User: The target is a GIY-YIG nuclease family protein from Alphaproteobacteria, possibly a single domain of it. Where does this minibinder sit on it?

Target: MAERRTEGAPKRERKRREAVPALASSDAPTGTTTPAAQHTWRGASGALYTHTVTSLIFCPEMPEGTYLLLHRDAGGAARVLRVGTLDSKARSLNLARIRQAGATLGANEVHFRIERTSAAERARIAFDIENTLAGNVAQIDATKRGAHQPA

Starting binder: MIKEEIKIVIEMLKDRADFLNDYINEFEEGFKKGKPNEEALENIRLIIGDMEFLSNALERLVREEEKKR

This is the structural model for those sequences.
Amino acid sequence: MAERRTEGAPKRERKRREAVPALASSDAPTGTTTPAAQHTWRGASGALYTHTVTSLIFCPEMPEGTYLLLHRDAGGAARVLRVGTLDSKARSLNLARIRQAGATLGANEVHFRIERTSAAERARIAFDIENTLAGNVAQIDATKRGAHQPA
Amino acid sequence: MIKEEIKIVIEMLKDRADFLNDYINEFEEGFKKGKPNEEALENIRLIIGDMEFLSNALERLVREEEKKR
Repeated sequence: MAERRTEGAPKRERKRREAVPALASSDAPTGTTTPAAQHTWRGASGALYTHTVTSLIFCPEMPEGTYLLLHRDAGGAARVLRVGTLDSKARSLNLARIRQAGATLGANEVHFRIERTSAAERARIAFDIENTLAGNVAQIDATKRGAHQPA
Repeated sequence: MIKEEIKIVIEMLKDRADFLNDYINEFEEGFKKGKPNEEALENIRLIIGDMEFLSNALERLVREEEKKR
């Protein structure tokens, strides 16, 4: 017998992906001439990583990848609060973790990039991005303790 | 437009209720077999937290819609 009561109904792999193109616009990141839902981050290695930009509320469920949590104020200035990885097989749990961290840190914006690579490679990418954000290592004690704006 | 955002959040809440039920059942099944499922327990906590986030977002959206009147 299927012991998890997940027979059929409970394991709803169906993710609710509402097509909200206009509502998920990337108005938060400034400096683009087109409606872009993307931002490109340069890692310390020089590699470029392009992430989808969305609000914390309307962030879709997503598979494994990397993410950043930001706070964008009314004037448009943004501050990176966390860089991390999405490592769960359950897309809803990835989103739940992001929203919990965002609520704790005061984030209102998510940048995410789907990365169907190993967990180690996702960690390397997140580390690469975080190192460039920490540009002045002395300020952060070489750890992920504080946010340092990449602007 | 704000009405569409409210509908979207409502659907997200409904999906989370389904996930919550799933994880509760997973925990119960593990408990019955003497195999504690700490992952399921943590997932219950995470989904409840996400539903709280969505509830707060819904309240904010409803207030915004009422201001347009």

Expert: Its two helices cover a hydrophobic target loop, Leu56 to Phe58, and a helical stretch of the target that includes Ser92, Leu93, Ala96, Arg97 and Arg99. All structures and outcomes here are computed predictions, not measurements.

User: Does E5R with D22Y favour binding or disfavour it?

Expert: It disfavours predicted binding, so the starting design remains the parent, the best so far on which each trial builds. Binder Arg5 keeps the glutamate's contact with target Phe58, while position 22 moves from target Pro10 to target Arg16. The pose shifts and binder Ile8 leaves target Val20. Neither change can be blamed alone.

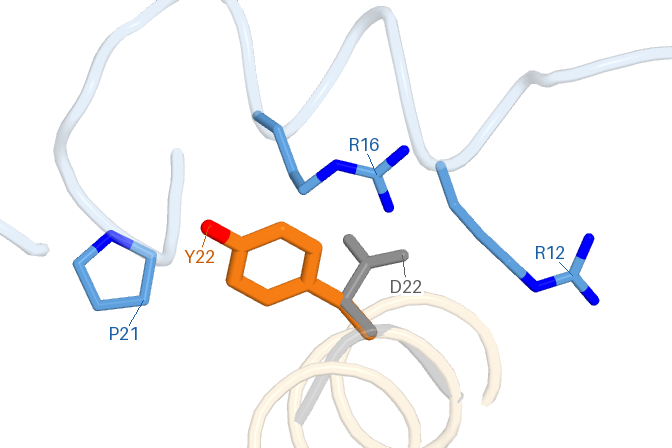
D22Y, with the old side chain in gray, the new in orange, and target Arg12, Arg16 and Pro21 in blue. Only one of the repeated predictions is pictured each time, with dashes for its possible hydrogen bonds; only those that persist from model to model count as bonds in the text.

User: Tell me if E4I with R16H compromises binding.

Expert: Yes, predicted binding is severely compromised, and the variant cannot be placed reliably. Binder Glu4 has no steady partner, but binder Arg16 forms a salt bridge with target Glu61. A shorter, mostly neutral histidine may fail to replace it.

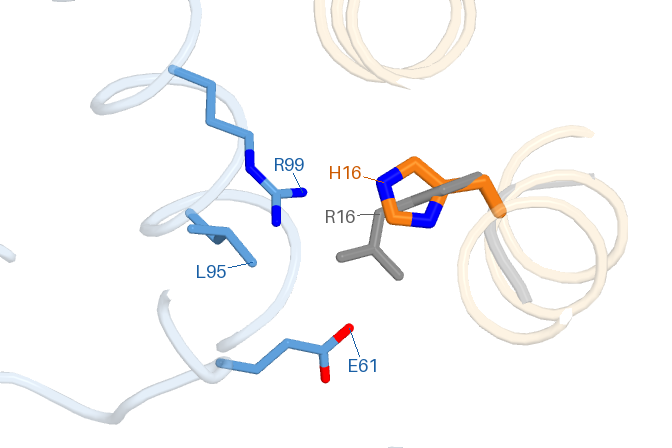
R16H with target Glu61, Leu95 and Arg99.

User: For F19S with R60H, which way does binding move?

Expert: Downward: predicted binding deteriorates. Binder Phe19 rests against target Arg12 and Ser92, contacts the small serine loses. Binder His60 also gives up the arginine's faint contact with target Ile57.

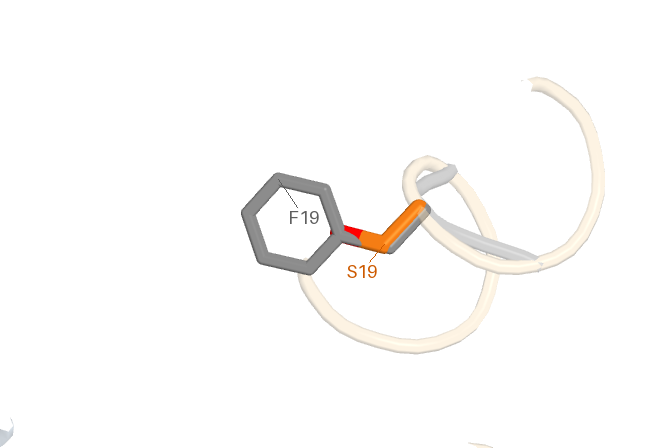
F19S, with no target residue near enough to draw.

User: How would you characterise the impact of E29Q with R60H on the bound state?

Expert: The modelled bound state is about as stable, and the parent stays. Binder position 29 has no steady partner either way, and His60 again loses target Ile57. Since R60H is tolerated here, F19S is the likelier cause of the previous decline.

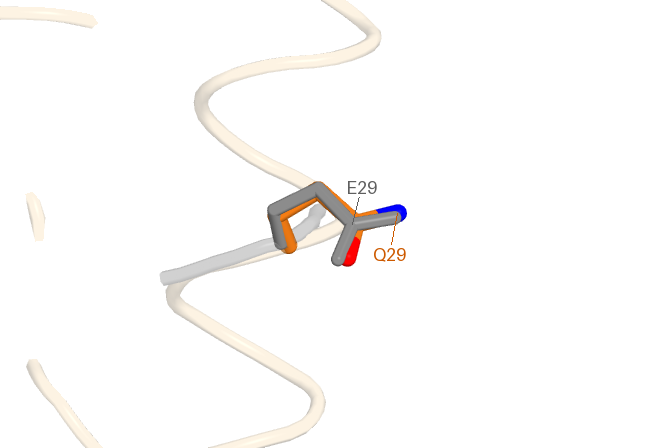
E29Q, with no target residue near enough to draw.

User: Does N25D with L46Y favour binding or disfavour it?

Expert: It strongly disfavours predicted binding, leaving no dependable pose. Binder Asn25 makes no lasting contact, whereas Leu46 lies against target Arg97. Tyrosine may be too bulky there, though this trial does not separate the changes.

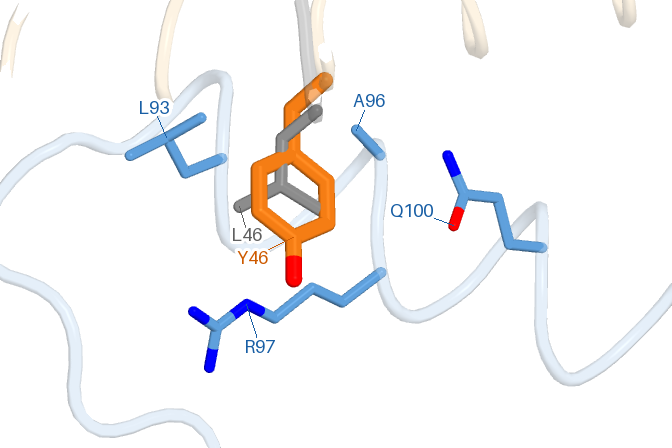
L46Y with target Leu93, Ala96, Arg97 and Gln100.

User: Tell me if M12Q with L61F compromises binding.

Expert: It doesn't; it strengthens predicted binding, and both changes enter the parent. Binder position 12 trades methionine's contact with target Phe58 for a hydrogen bond to target Arg99. Binder Leu61 only grazes target Phe58, while Phe61 settles against target Ile57. An amide suits arginine and a ring suits the hydrophobic loop, so either may contribute.

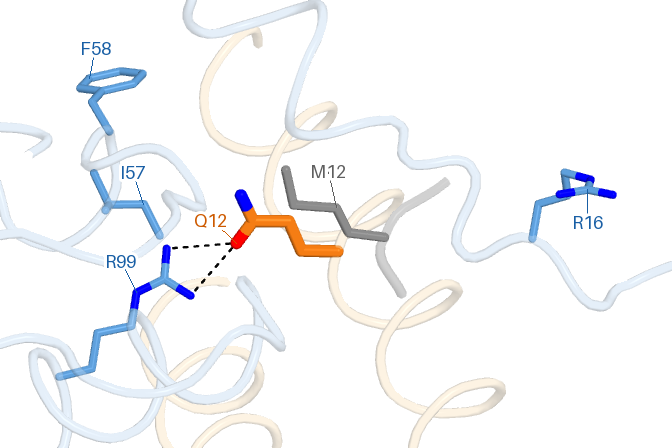
M12Q with target Arg16, Ile57, Phe58 and Arg99.

User: For E5K with S55K, indicate the direction of any change in binding.

Expert: No clear change is predicted, so neither is kept. Binder Lys5 touches target Phe58 more lightly than the glutamate does, and position 55 stays off the interface. Binder Ile8 regains target Val20 without evident benefit.

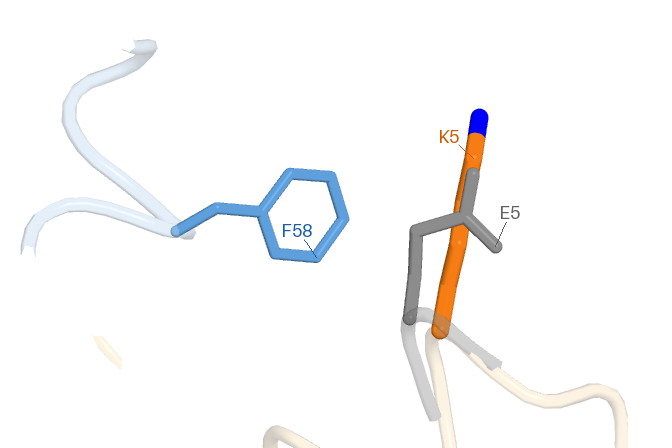
E5K with target Phe58.

User: How do F19I and R60M affect the bound state?

Expert: The modelled bound state is stabilised, and this becomes the parent. Binder Phe19 lies against target Arg17 and Ser92 in the outgoing parent, while Ile19 merely brushes target Glu61 and Ser92. Binder Met60 gains a light contact with target Ile57. These contacts hardly explain the gain, but the shifted pose also brings binder Phe61 against target Phe58, which may help.

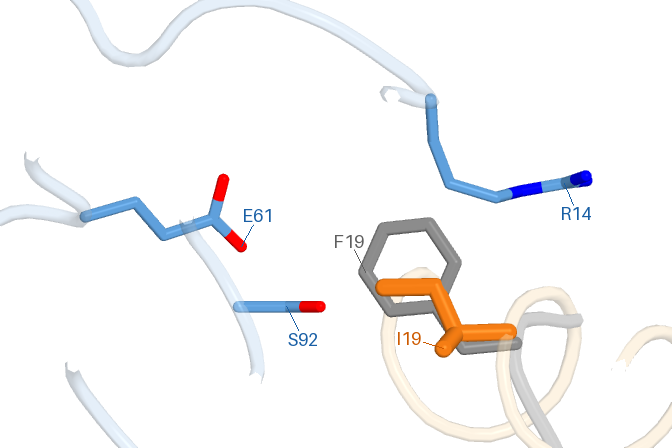
F19I with target Arg14, Glu61 and Ser92.

User: Does E5K with L54A favour binding or disfavour it?

Expert: It disfavours predicted binding. Binder position 5 stays on target Phe58, while Ala54 loses the leucine's slight contact with target Arg99. E5K appears tolerated in its earlier pairing, so suspicion falls on losing Leu54, which may support the binder's own helices.

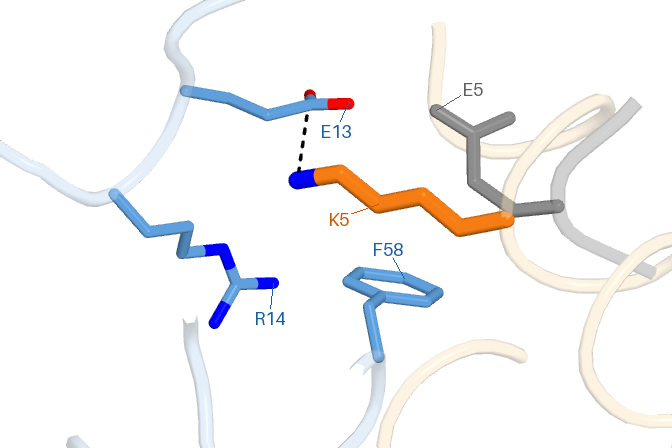
E5K with target Glu13, Arg14 and Phe58.

User: Tell me if I19V with Y23P compromises binding.

Expert: Yes, predicted binding is badly compromised. Binder Val19 still skims target Ser92, but Pro23 loses the tyrosine's packing against target Leu93. Proline also lacks the backbone NH needed for helical hydrogen bonding, so it may distort the first helix.

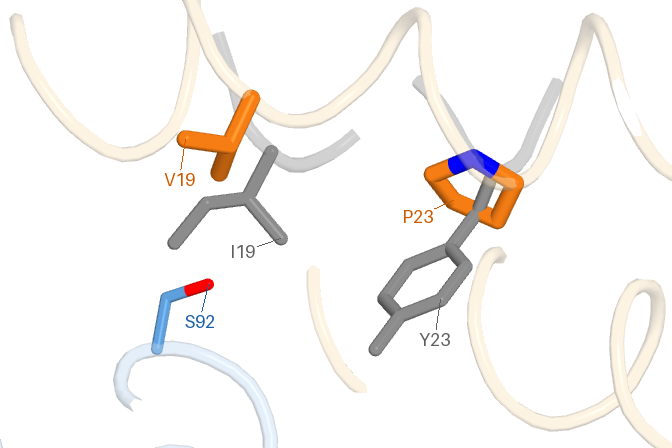
I19V and Y23P with target Ser92.

User: Which way does binding move for D18E with D22W?

Expert: Neither way appreciably, by prediction, and the parent stays. Binder Asp18 and Asp22 form salt bridges with target Arg14 and Arg12, respectively. Both bridges go, although Trp22 still lies against target Arg12. They may be dispensable, or the tryptophan may compensate.

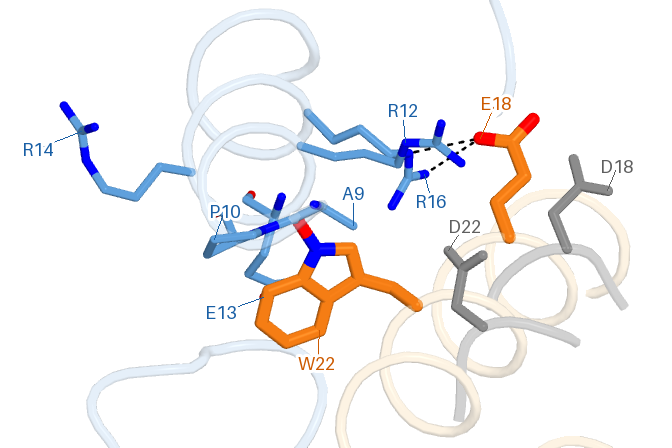
D18E and D22W with target residues including Pro10, Arg12, Arg14 and Arg16.

User: How would you characterise the impact of I19F with L46I?

Expert: The modelled bound state is greatly destabilised. Binder Phe19 meets target Ser92 more fully than isoleucine does, and Ile46 retains the leucine's partners, target Leu93 and Arg97, so the contacts don't explain it. Earlier parents carry Phe19, which hints that position 46 is sensitive to side-chain shape.

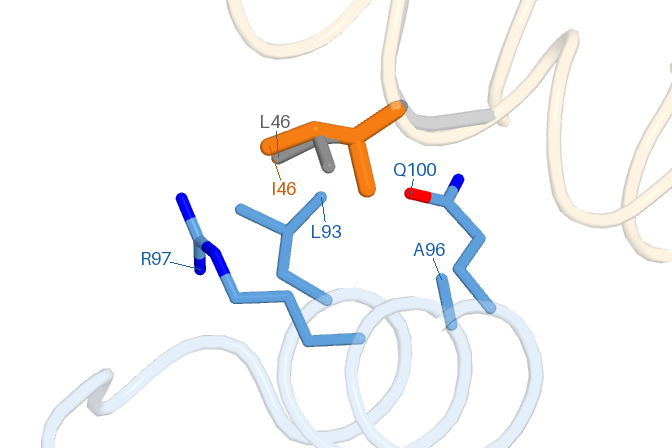
L46I with target Leu93, Ala96, Arg97 and Gln100.

User: Does D22R with I47V favour binding or disfavour it?

Expert: It disfavours predicted binding. Binder Arg22 loses the aspartate's salt bridge to target Arg12, which may now repel it. The shorter binder Val47 scarcely reaches target Leu93, where isoleucine packs well. Either loss could matter.

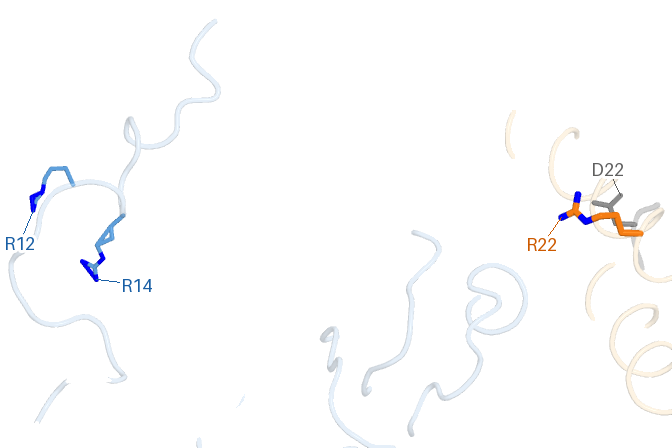
D22R with target Arg12 and Arg14.

User: Tell me if E5K with I8Q compromises binding.

Expert: It doesn't; predicted binding strengthens, and both changes join the parent. Binder positions 5 and 8 lie against target Phe58 before and after. The pose shifts and binder Asp15 is no longer close to target Glu61, possibly easing repulsion. E5K brings no gain in its other pairings, which points to Gln8 or the combination.

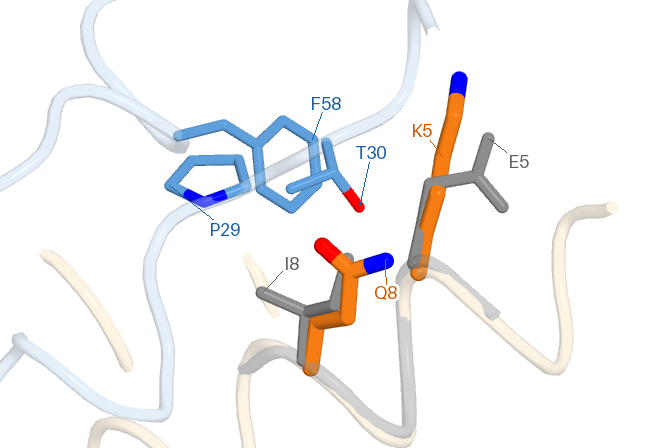
E5K and I8Q with target Pro29, Thr30 and Phe58.

User: For I19V with I47N, indicate the direction of any change in binding.

Expert: Sharply downward, in the prediction. Binder Val19 sits more firmly against target Ser92, but Asn47 keeps little of the isoleucine's contact with target Leu93, and binder Leu46 loses that partner too. A polar amide probably suits this hydrophobic spot poorly. However, both trials containing I19V fare badly, so valine may share the blame.

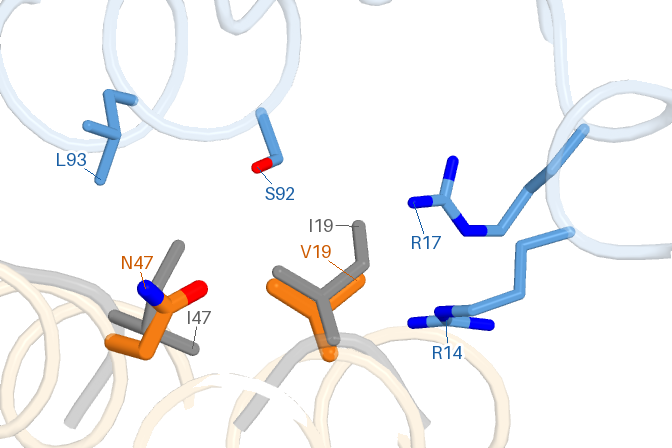
I19V and I47N with target Arg14, Arg17, Ser92 and Leu93.

User: What do E39L and D50E do to the bound state?

Expert: The modelled bound state is destabilised. Binder Leu39 gains a glancing contact with target Thr6. Binder Glu50 preserves the aspartate's contact with target Ala96 and salt bridge to target Arg99, but binder Ile47 comes away from target Leu93. The longer acid may nudge the helix out of place.

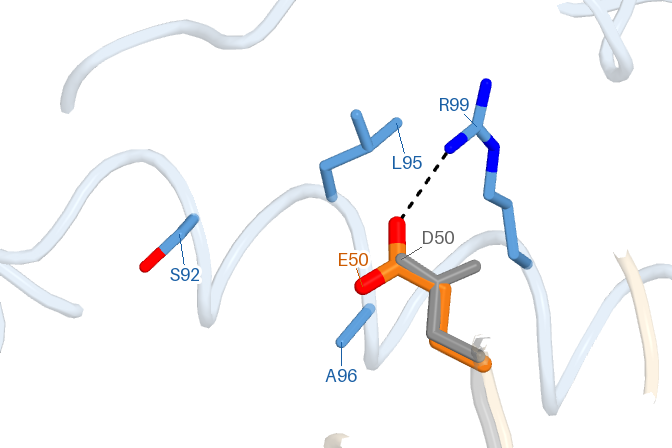
D50E with target Ser92, Leu95, Ala96 and Arg99.

User: Does V9A with N37Q favour binding or disfavour it?

Expert: It disfavours predicted binding. Binder Val9 lightly touches target Ile57 and Phe58, which alanine no longer does, while binder loop position 37 has no steady partner in either form. Even light packing beside the target loop may count.

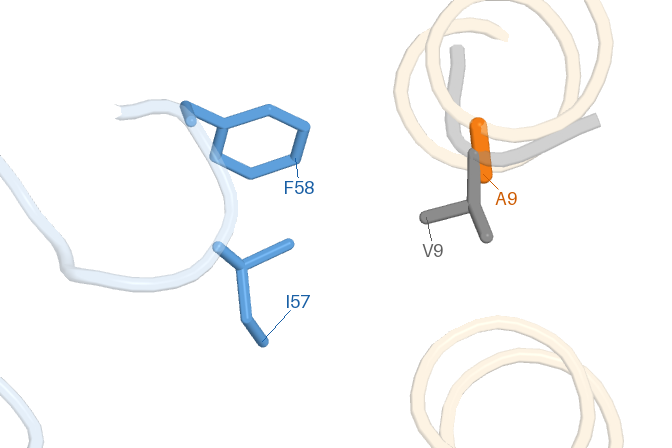
V9A with target Ile57 and Phe58.

User: Which design comes out best overall?

Expert: The one carrying E5K, I8Q, M12Q, F19I, R60M and L61F. Its predicted binding is far better than the starting design's, and its interface is modelled with confidence.

Final binder: MIKEKIKQVIEQLKDRADILNDYINEFEEGFKKGKPNEEALENIRLIIGDMEFLSNALEMFVREEEKKR

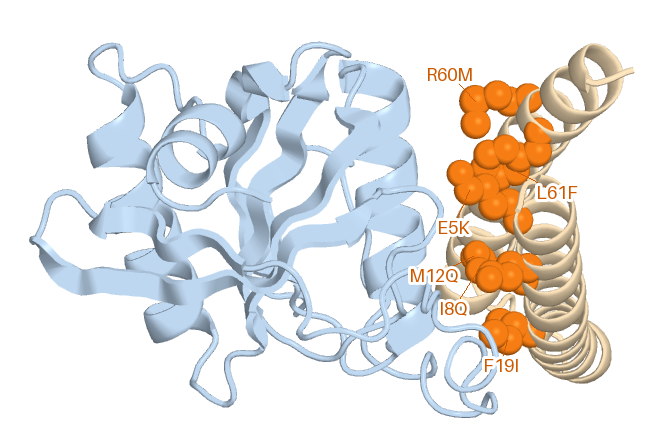
The final complex, with the target in pale blue, the binder in pale orange and the changed side chains as orange spheres.

User: What does this target want from a binder?

Expert: The predictions favour covering two hydrophobic patches and giving target Arg99 polar partners. On the target's Leu56 to Phe58 loop, they favour nonpolar binder Phe53, Ala57 and Phe61, with Val9 nearby and the long polar side chains of Lys5 and Gln8 alongside target Phe58. Around target Leu93, they favour binder Tyr23, Asn43, Leu46 and Ile47. Target Arg99 takes a salt bridge from binder Asp50 and a hydrogen bond from binder Gln12, which also bonds to the backbone of target Ile57.

On the binder, they favour keeping Arg16, despite its closeness to target Arg99, and Ile19. They lean against proline at 23, a bulkier or beta-branched residue at 46, a smaller or polar one at 47, a longer acid at 50, and alanine at 9 or 54. Every trial pairs its changes, so these preferences for single positions remain inferences.